Engineer: The target is the FlgN protein from Pseudobutyrivibrio: MASLMDELLLTMDGETEQYEKLISLNGEKKDSIIHKKLDVLEAITAQEQAIADSLLELEKRRVKLLGSIATVMGHDGEQISVSWMIDNLSNQPVEQQQLINARGRLKEAASNVQVLNNQVQALLRQALEMVDFDIQLIKSIKQAPQTSNYGRDANTTGSVLSRSGFDAKQ

The starting minibinder is: MSNYQLIIKVFQLIIKITEDAKNGKISEEIKEEALSLLEIVIDETKDEQFLSKVKEFIEAIKSI

The predicted pose of the binder on its target:
């Protein structure tokens, strides 16, 4: 069996792998936003949701493992952190280094995802300004009645002005 | 749900509704589904500029 430590390391590496999958989708995601490739964006968004669900389950597993480790170490009911474990493993340098390395990889991957999410959010705000034409198009589709077939829009200021002084030749 | 995820959902919906509207494919069912999703977005976002855009889009959908 993997010990609780081995399970913790595997769980953290699993989290890192999921973050790296998010990073790998980023280029295609940005492209799909820029070029309004709806089908591509929908497929990426679905993949990201599945990854987010996996990350949630891995986080829950990591928290549970830390609780079990806390109990074994005489800290029952306490919520310990990975950093706390590193500080308390100075007499087990191999295990300590494994945890330092896993924490470092996980922190870096999560930080990179956050940076990329910020970039996509900025891109989306720019893209929302470009959809102003789309919103105006939707409004124009309401099929406002045209008066040409009825010939009775006497209250149109432009129509009155166009016929008044200039057409009369004075 | 994060503000980021809400923005993507609204962006996707604007593109879809605009394309369907251009092609004459907007049904009352599609309008009702869109408005229902946008009400959820209104309740969840705290971003005032984004909220203003969402409300503008709601008015556009209702005008169809």
């Amino acid at each position: 069996m993997a010990s609780l430590m081995d399970e913790l390391l595997l769980t953290m590496d699993g989290e890192t792998e999921q973050y790296e999958k998010l990073i790998s989708l980023n280029g295609e995601k940005k492209d799909s936003i820029i070029h309004k490739k709806l089908d591509v964006l929908e497929a990426i968004t679905a993949q990201e949701q599945a990854i987010a669900d996996s990350l949630l389950e891995l986080e829950k597993r990591r928290v549970k493992l830390l609780g079990s480790i806390a109990t074994v170490m005489g800290h029952d009911g306490e919520q310990i952190s990975v950093s706390w474990m590193i500080d308390n493993l100075s007499n087990q340098p191999v295990e300590q280094q494994q945890l330092i390395n896993a924490r470092g990889r996980l922190k870096e991957a999560a930080s990179n995802v956050q940076v990329l999410n910020n970039q996509v959010q900025a891109l989306l705000r720019q893209a929302l300004e470009m959809v102003d034409f789309d919103i105006q198009l939707i409004k124009s589709i309401k099929q406002a009645p045209q008066t040409s077939n009825y010939g009775r829009d006497a209250n149109t200021t432009g129509s009155v002005l166009s016929r008044s002084g200039f057409d009369a030749k004075q | 749900m994060s503000n980021y995820q809400l923005i993507i959902k609204v962006f996707q919906l604007i593109i879809k509704i605009t394309e369907d509207a251009k092609n004459g494919k907007i049904s009352e069912e599609i309008k009702e589904e869109a408005l229902s999703l946008l009400e959820i977005v209104i309740d969840e976002t705290k971003d005032e500029q984004f909220l203003s855009k969402v409300k503008e889009f709601i008015e556009a959908i209702k005008s169809i």

Analyst: Every structure and outcome here is computed rather than measured, with effects on binding judged from predicted complexes.

Engineer: Can the N3E+D47E variant out-bind the starting design, our first reference, in the predictions?

Analyst: No, it falls short. The binder's Asp47 forms a loop salt bridge with target Arg125, while its Asn3 grazes Gln121 and Arg125. The variant cannot be placed reliably, so neither replacement can be singled out.

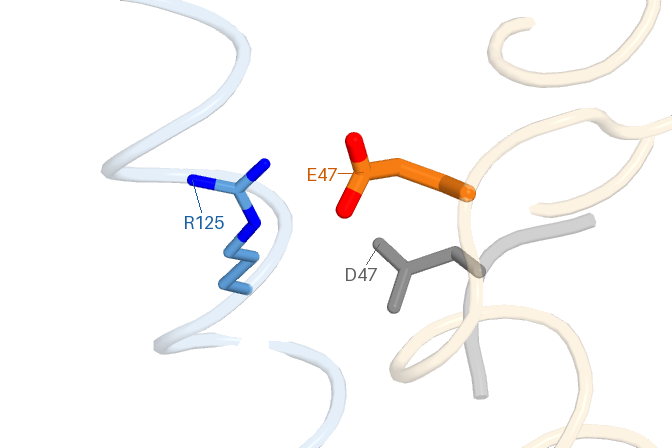
D47E beside target Arg125, with the old side chain gray, the new one orange and target residues blue. Each close-up shows one of several predicted models, with close polar atoms joined by dashes; the description keeps to bonds found in a majority of the models.

Engineer: Does I17V make the modelled association less stable?

Analyst: Yes, it becomes less stable. Binder Ile17, in helix 1, only brushes target Ile138, yet removing one methyl group leaves the pose uncertain. So faint a contact doesn't explain the loss.

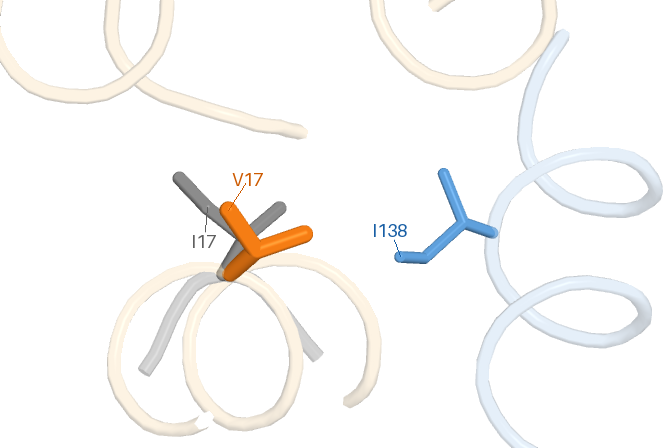
I17V laid onto the earlier pose, near target Ile138.

Engineer: How should I64L rank against the reference in predicted binding?

Analyst: Above it, and it becomes the reference. Either side chain at the binder's C-terminus rests against target Ile138. The pose shifts, with binder Ile7 gaining target Leu128 and binder Tyr4 losing Asn117. Leucine branches farther from the backbone, which may allow a better fit.

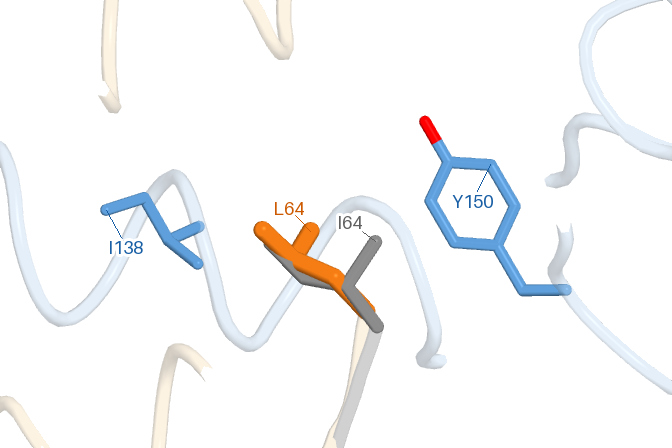
I64L near target Ile138 and Tyr150, with the old binder laid onto the new pose.

Engineer: Would you expect E56N+L64R to help the binder engage?

Analyst: No, it should hinder engagement. Binder Glu56, in helix 3, touches target Ile135 and sits near the like-charged Asp132. Asparagine removes that charge, while arginine puts one where Leu64 meets target Ile138. No dependable pose emerges, and either replacement could be responsible.

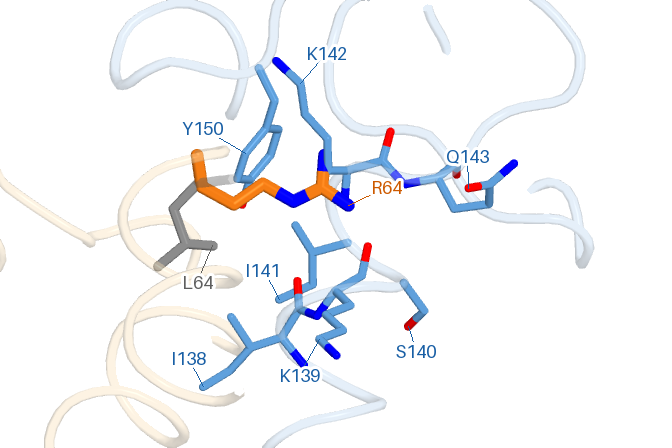
L64R laid onto the earlier pose, near target Ile138, Lys139 and Lys142.

Engineer: Does F57K reduce predicted affinity?

Analyst: Yes, it does. Binder Phe57, in helix 3, covers target Ile135 and Ile138. Lysine instead contacts Leu128 and forms a salt bridge with Asp132. The pose shifts, and the binder's Tyr4 and Ile8 lose target Leu124 while its Ile7 loses Leu128. The bridge apparently cannot repay the lost hydrophobic packing.

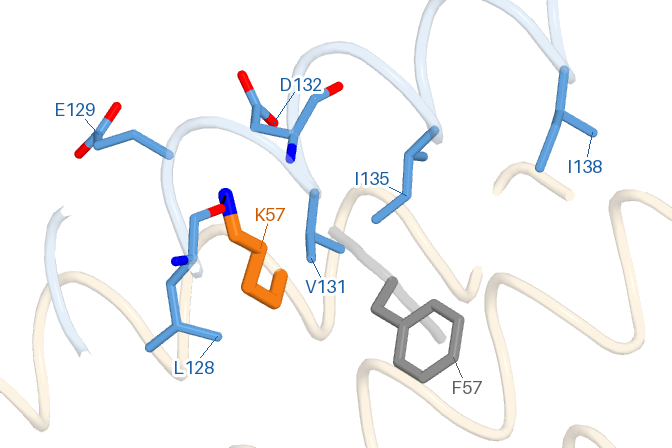
F57K among target Leu128, Asp132, Ile135 and Ile138.

Engineer: Can I7L out-bind the reference in the model?

Analyst: No, it ties, and Ile7 stays. In helix 1, this residue trades target Leu128 for Gln121 and Arg125 while keeping Leu124. Binder Phe11 picks up Leu128 but loses Val131, and binder Glu56 loses Ile135. The exchanges seem to balance.

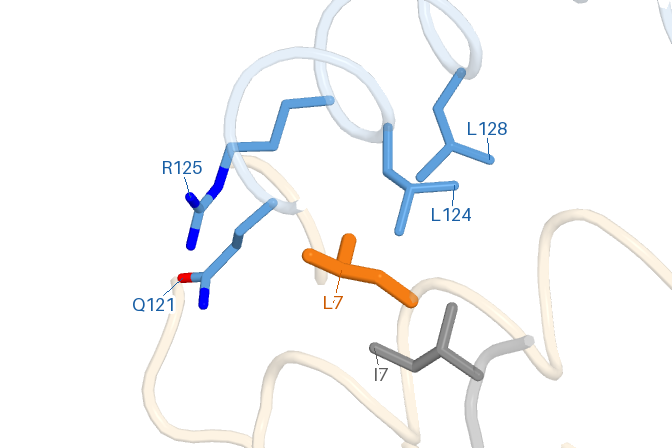
I7L beside target Gln121, Leu124, Arg125 and Leu128.

Engineer: Does I26A+F57L make the predicted association less stable?

Analyst: Yes, far less stable, with no trustworthy pose. The binder's loop residue Ile26 hardly reaches target Arg152, whereas Phe57 lies against Ile135 and Ile138. Both replacements remove hydrophobic bulk, which might cost interface contact or loosen the binder's fold, but their effects can't be separated.

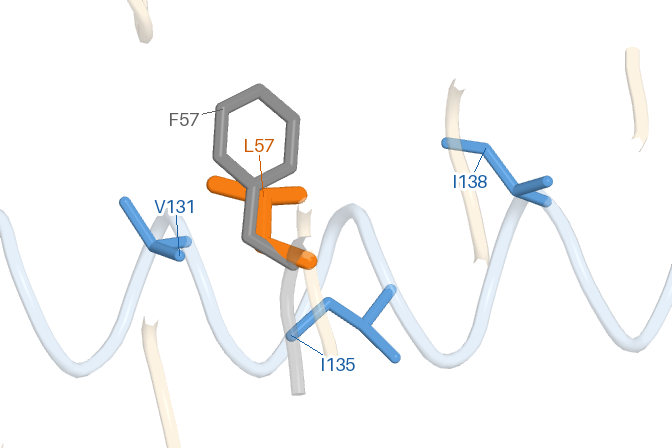
F57L with target Val131, Ile135 and Ile138.

Engineer: Where should K53L rank in predicted binding?

Analyst: Level with the reference, so it isn't kept. Binder Lys53, in helix 3, touches target Leu128 and Ile135 and pairs with Asp132. Leucine meets Leu124, Arg125 and Leu128 in a different pose. New nonpolar contact may offset the missing salt bridge.

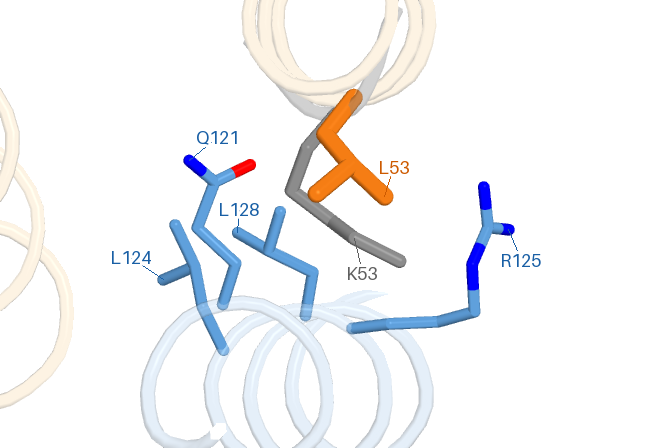
K53L near target Leu124, Arg125 and Leu128, with the old binder laid onto the new pose.

Engineer: Would you expect Q49N+L64K to help engagement?

Analyst: No, it should hinder it greatly, and the pose is unresolved. Binder Gln49, in helix 3, has no consistent target partner, while Leu64 contacts target Ile138. A charge beside that hydrophobic residue is a plausible cause, though this step doesn't isolate it.

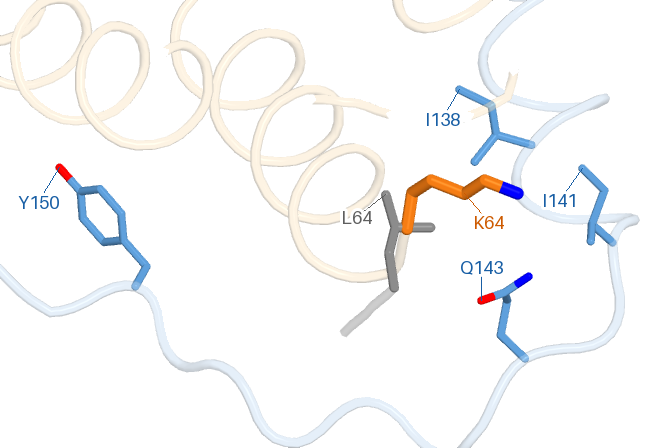
L64K with target Ile138, Ile141, Gln143 and Tyr150.

Engineer: Does A21V+K53Q reduce computed affinity?

Analyst: Yes. In binder helix 1, Ala21 skims target Ile141, and valine makes fuller contact with Ile138 and Ile141. But Gln53 lacks the Asp132 bridge and only grazes target Arg125, Leu128 and Glu129. Binder Tyr4, Ile7 and Phe11 also each lose a hydrophobic partner. Those losses may outweigh the gain, though neither replacement can be blamed alone.

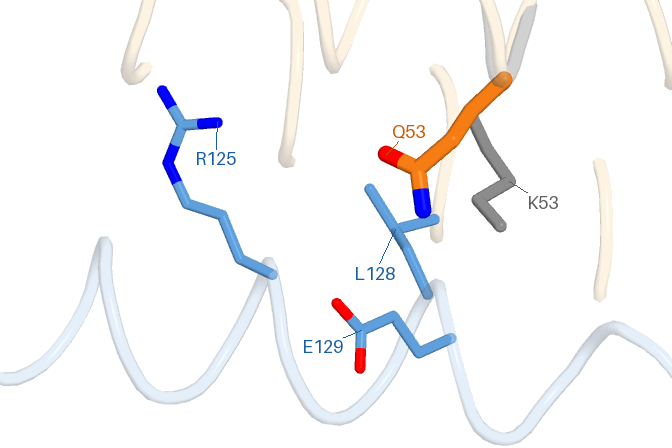
K53Q near target Arg125, Leu128 and Glu129, with the old binder laid onto the new pose.

Engineer: Can F57N out-bind the reference in the predictions?

Analyst: No, it falls short, and its placement is uncertain. A small polar amide is probably a poor substitute for the ring covering target Ile135 and Ile138.

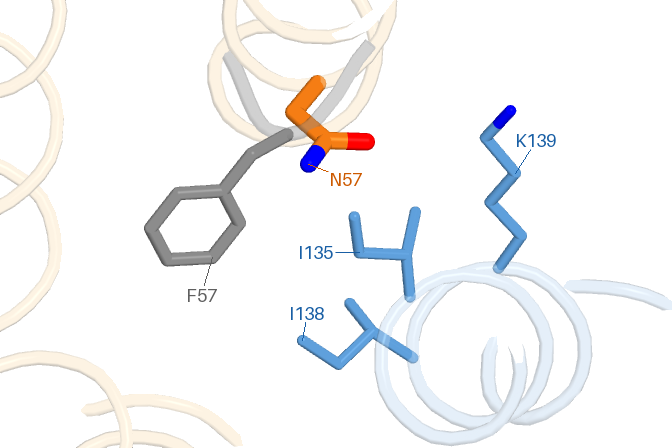
F57N laid onto the earlier pose, near target Ile135, Ile138 and Lys139.

Engineer: Does F57Y make the modelled association less stable?

Analyst: Yes, it does. Tyrosine keeps target Ile135, loses Ile138, and both touches Leu128 and hydrogen-bonds to its backbone. The pose shifts: binder Ala21 gains target Ile138, but Tyr4, Ile7 and Phe11 lose target Leu124, Leu128 and Val131, respectively. Accommodating the hydroxyl seems to disturb helix 1.

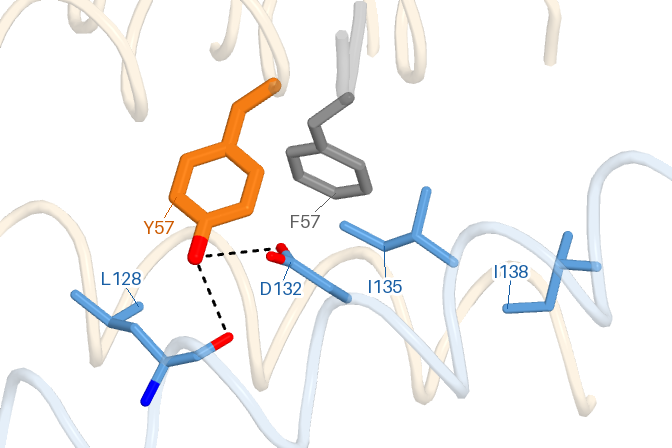
F57Y among target Leu128, Asp132, Ile135 and Ile138.

Engineer: How should L64V rank in predicted binding?

Analyst: Far below the reference, with no reliable pose. Valine is shorter than leucine and may not reach target Ile138 as well. Being hydrophobic seems insufficient here without the right length and shape.

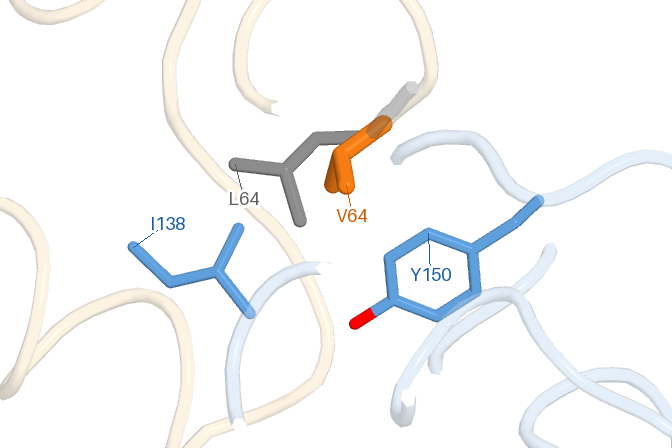
L64V laid onto the earlier pose, near target Ile138 and Tyr150.

Engineer: Would you expect F57S to help engagement?

Analyst: No, it should hinder it. Serine hydrogen-bonds to target Asp132 in a different pose, giving up Ile135 and Ile138. As with lysine and tyrosine, a new polar bond apparently doesn't replace phenylalanine's fit.

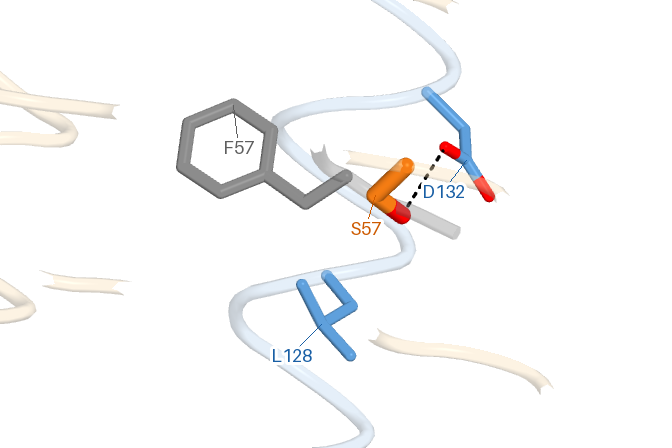
F57S near target Leu128 and Asp132, with the old binder laid onto the new pose.

Engineer: Does Q12M reduce predicted affinity?

Analyst: No, it raises it, and Met12 joins Leu64 in the reference. Binder Gln12, in helix 1, lies against target Leu38 and Leu41. Methionine keeps both and adds Glu42 as the pose shifts. A flexible nonpolar chain probably suits those leucines better than an amide.

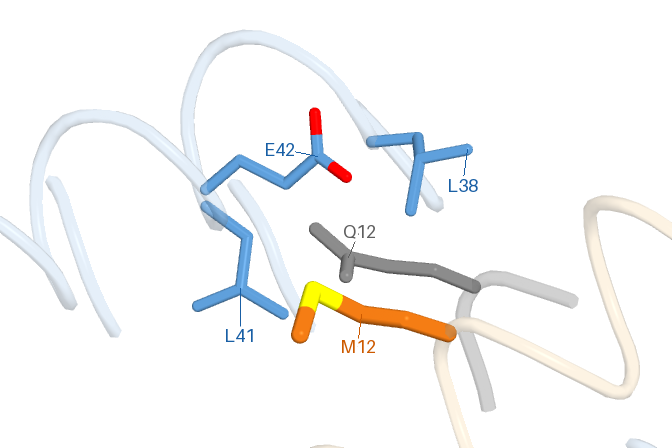
Q12M beside target Leu38, Leu41 and Glu42.

Engineer: Can I15L out-bind that reference in the model?

Analyst: Yes, it can, and it is carried forward. One helical turn past Met12, binder Ile15 contacts target Lys36, in a loop. Leucine reaches Leu38 as well, so its different branching may extend the same hydrophobic patch.

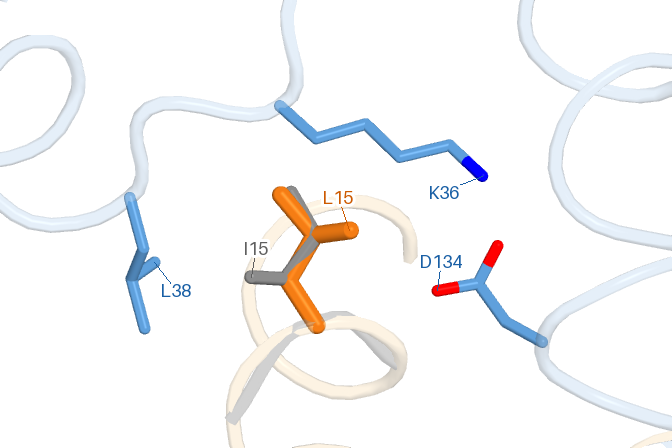
I15L near target Lys36, Leu38 and Asp134, with the old binder laid onto the new pose.

Engineer: Does Y4L+I8E make the predicted association less stable?

Analyst: No, it becomes more stable, and both replacements are kept. In binder helix 1, Tyr4 hydrogen-bonds to target Lys29 and touches Val120, Gln121 and Leu124, whereas Leu4 meets Asn117, Val120 and Gln121. Glu8 keeps Ile8's contact with target Leu124 and forms a salt bridge with Lys29, despite the like-charged Glu48 nearby. The pose shifts and binder Lys16 loses target Leu38. Glu8 may take over Lys29 from the tyrosine, but the credit belongs to the pair.

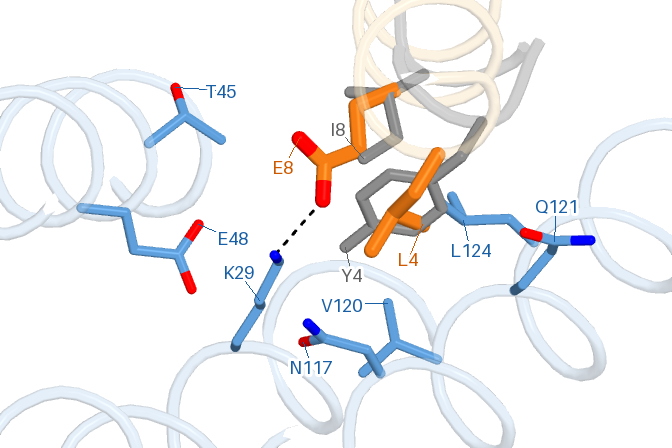
Y4L+I8E among target Lys29, Glu48, Asn117, Val120, Gln121 and Leu124.

Engineer: Which design is best overall?

Analyst: The one carrying Y4L+I8E+Q12M+I15L+I64L, which has a confidently modelled interface and is predicted to bind far better than the start: MSNLQLIEKVFMLILKITEDAKNGKISEEIKEEALSLLEIVIDETKDEQFLSKVKEFIEAIKSL

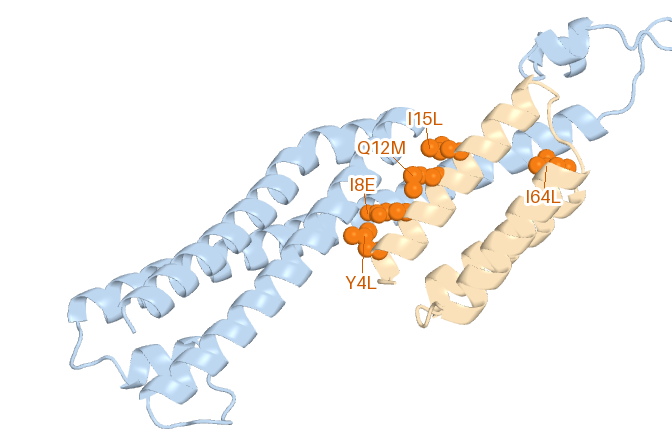
The final complex, with the target pale blue, the binder pale orange and side chains changed from the start as orange spheres.

Engineer: What does this target want from a binder?

Analyst: The predictions favor a hydrophobic face on helix 1. Binder Leu4 and Ile7 meet the target's stretch from Asn117 to Leu124, and leucine does about as well at 7. Phe11, never replaced, sits centrally among target Ile33, Leu41, Leu124, Ala127, Leu128 and Val131. Methionine at 12 and leucine at 15 suit the patch around target Leu38.

Farther along, they favor phenylalanine at 57 and leucine at 64, which in the final pose contact target Leu128 and Asp132, and Lys139, respectively. Salt bridges flank the hydrophobic face: binder Glu8 with Lys29, Asp47 with Arg125, and Lys53 with Glu129 and Asp132, although leucine at 53 ties in an earlier design.

They argue against shortening Ile17 or Leu64, and against polar or charged replacements at 57, even when these gain a bond. Positive charge at 64 also looks unfavorable, though it appears only alongside other replacements.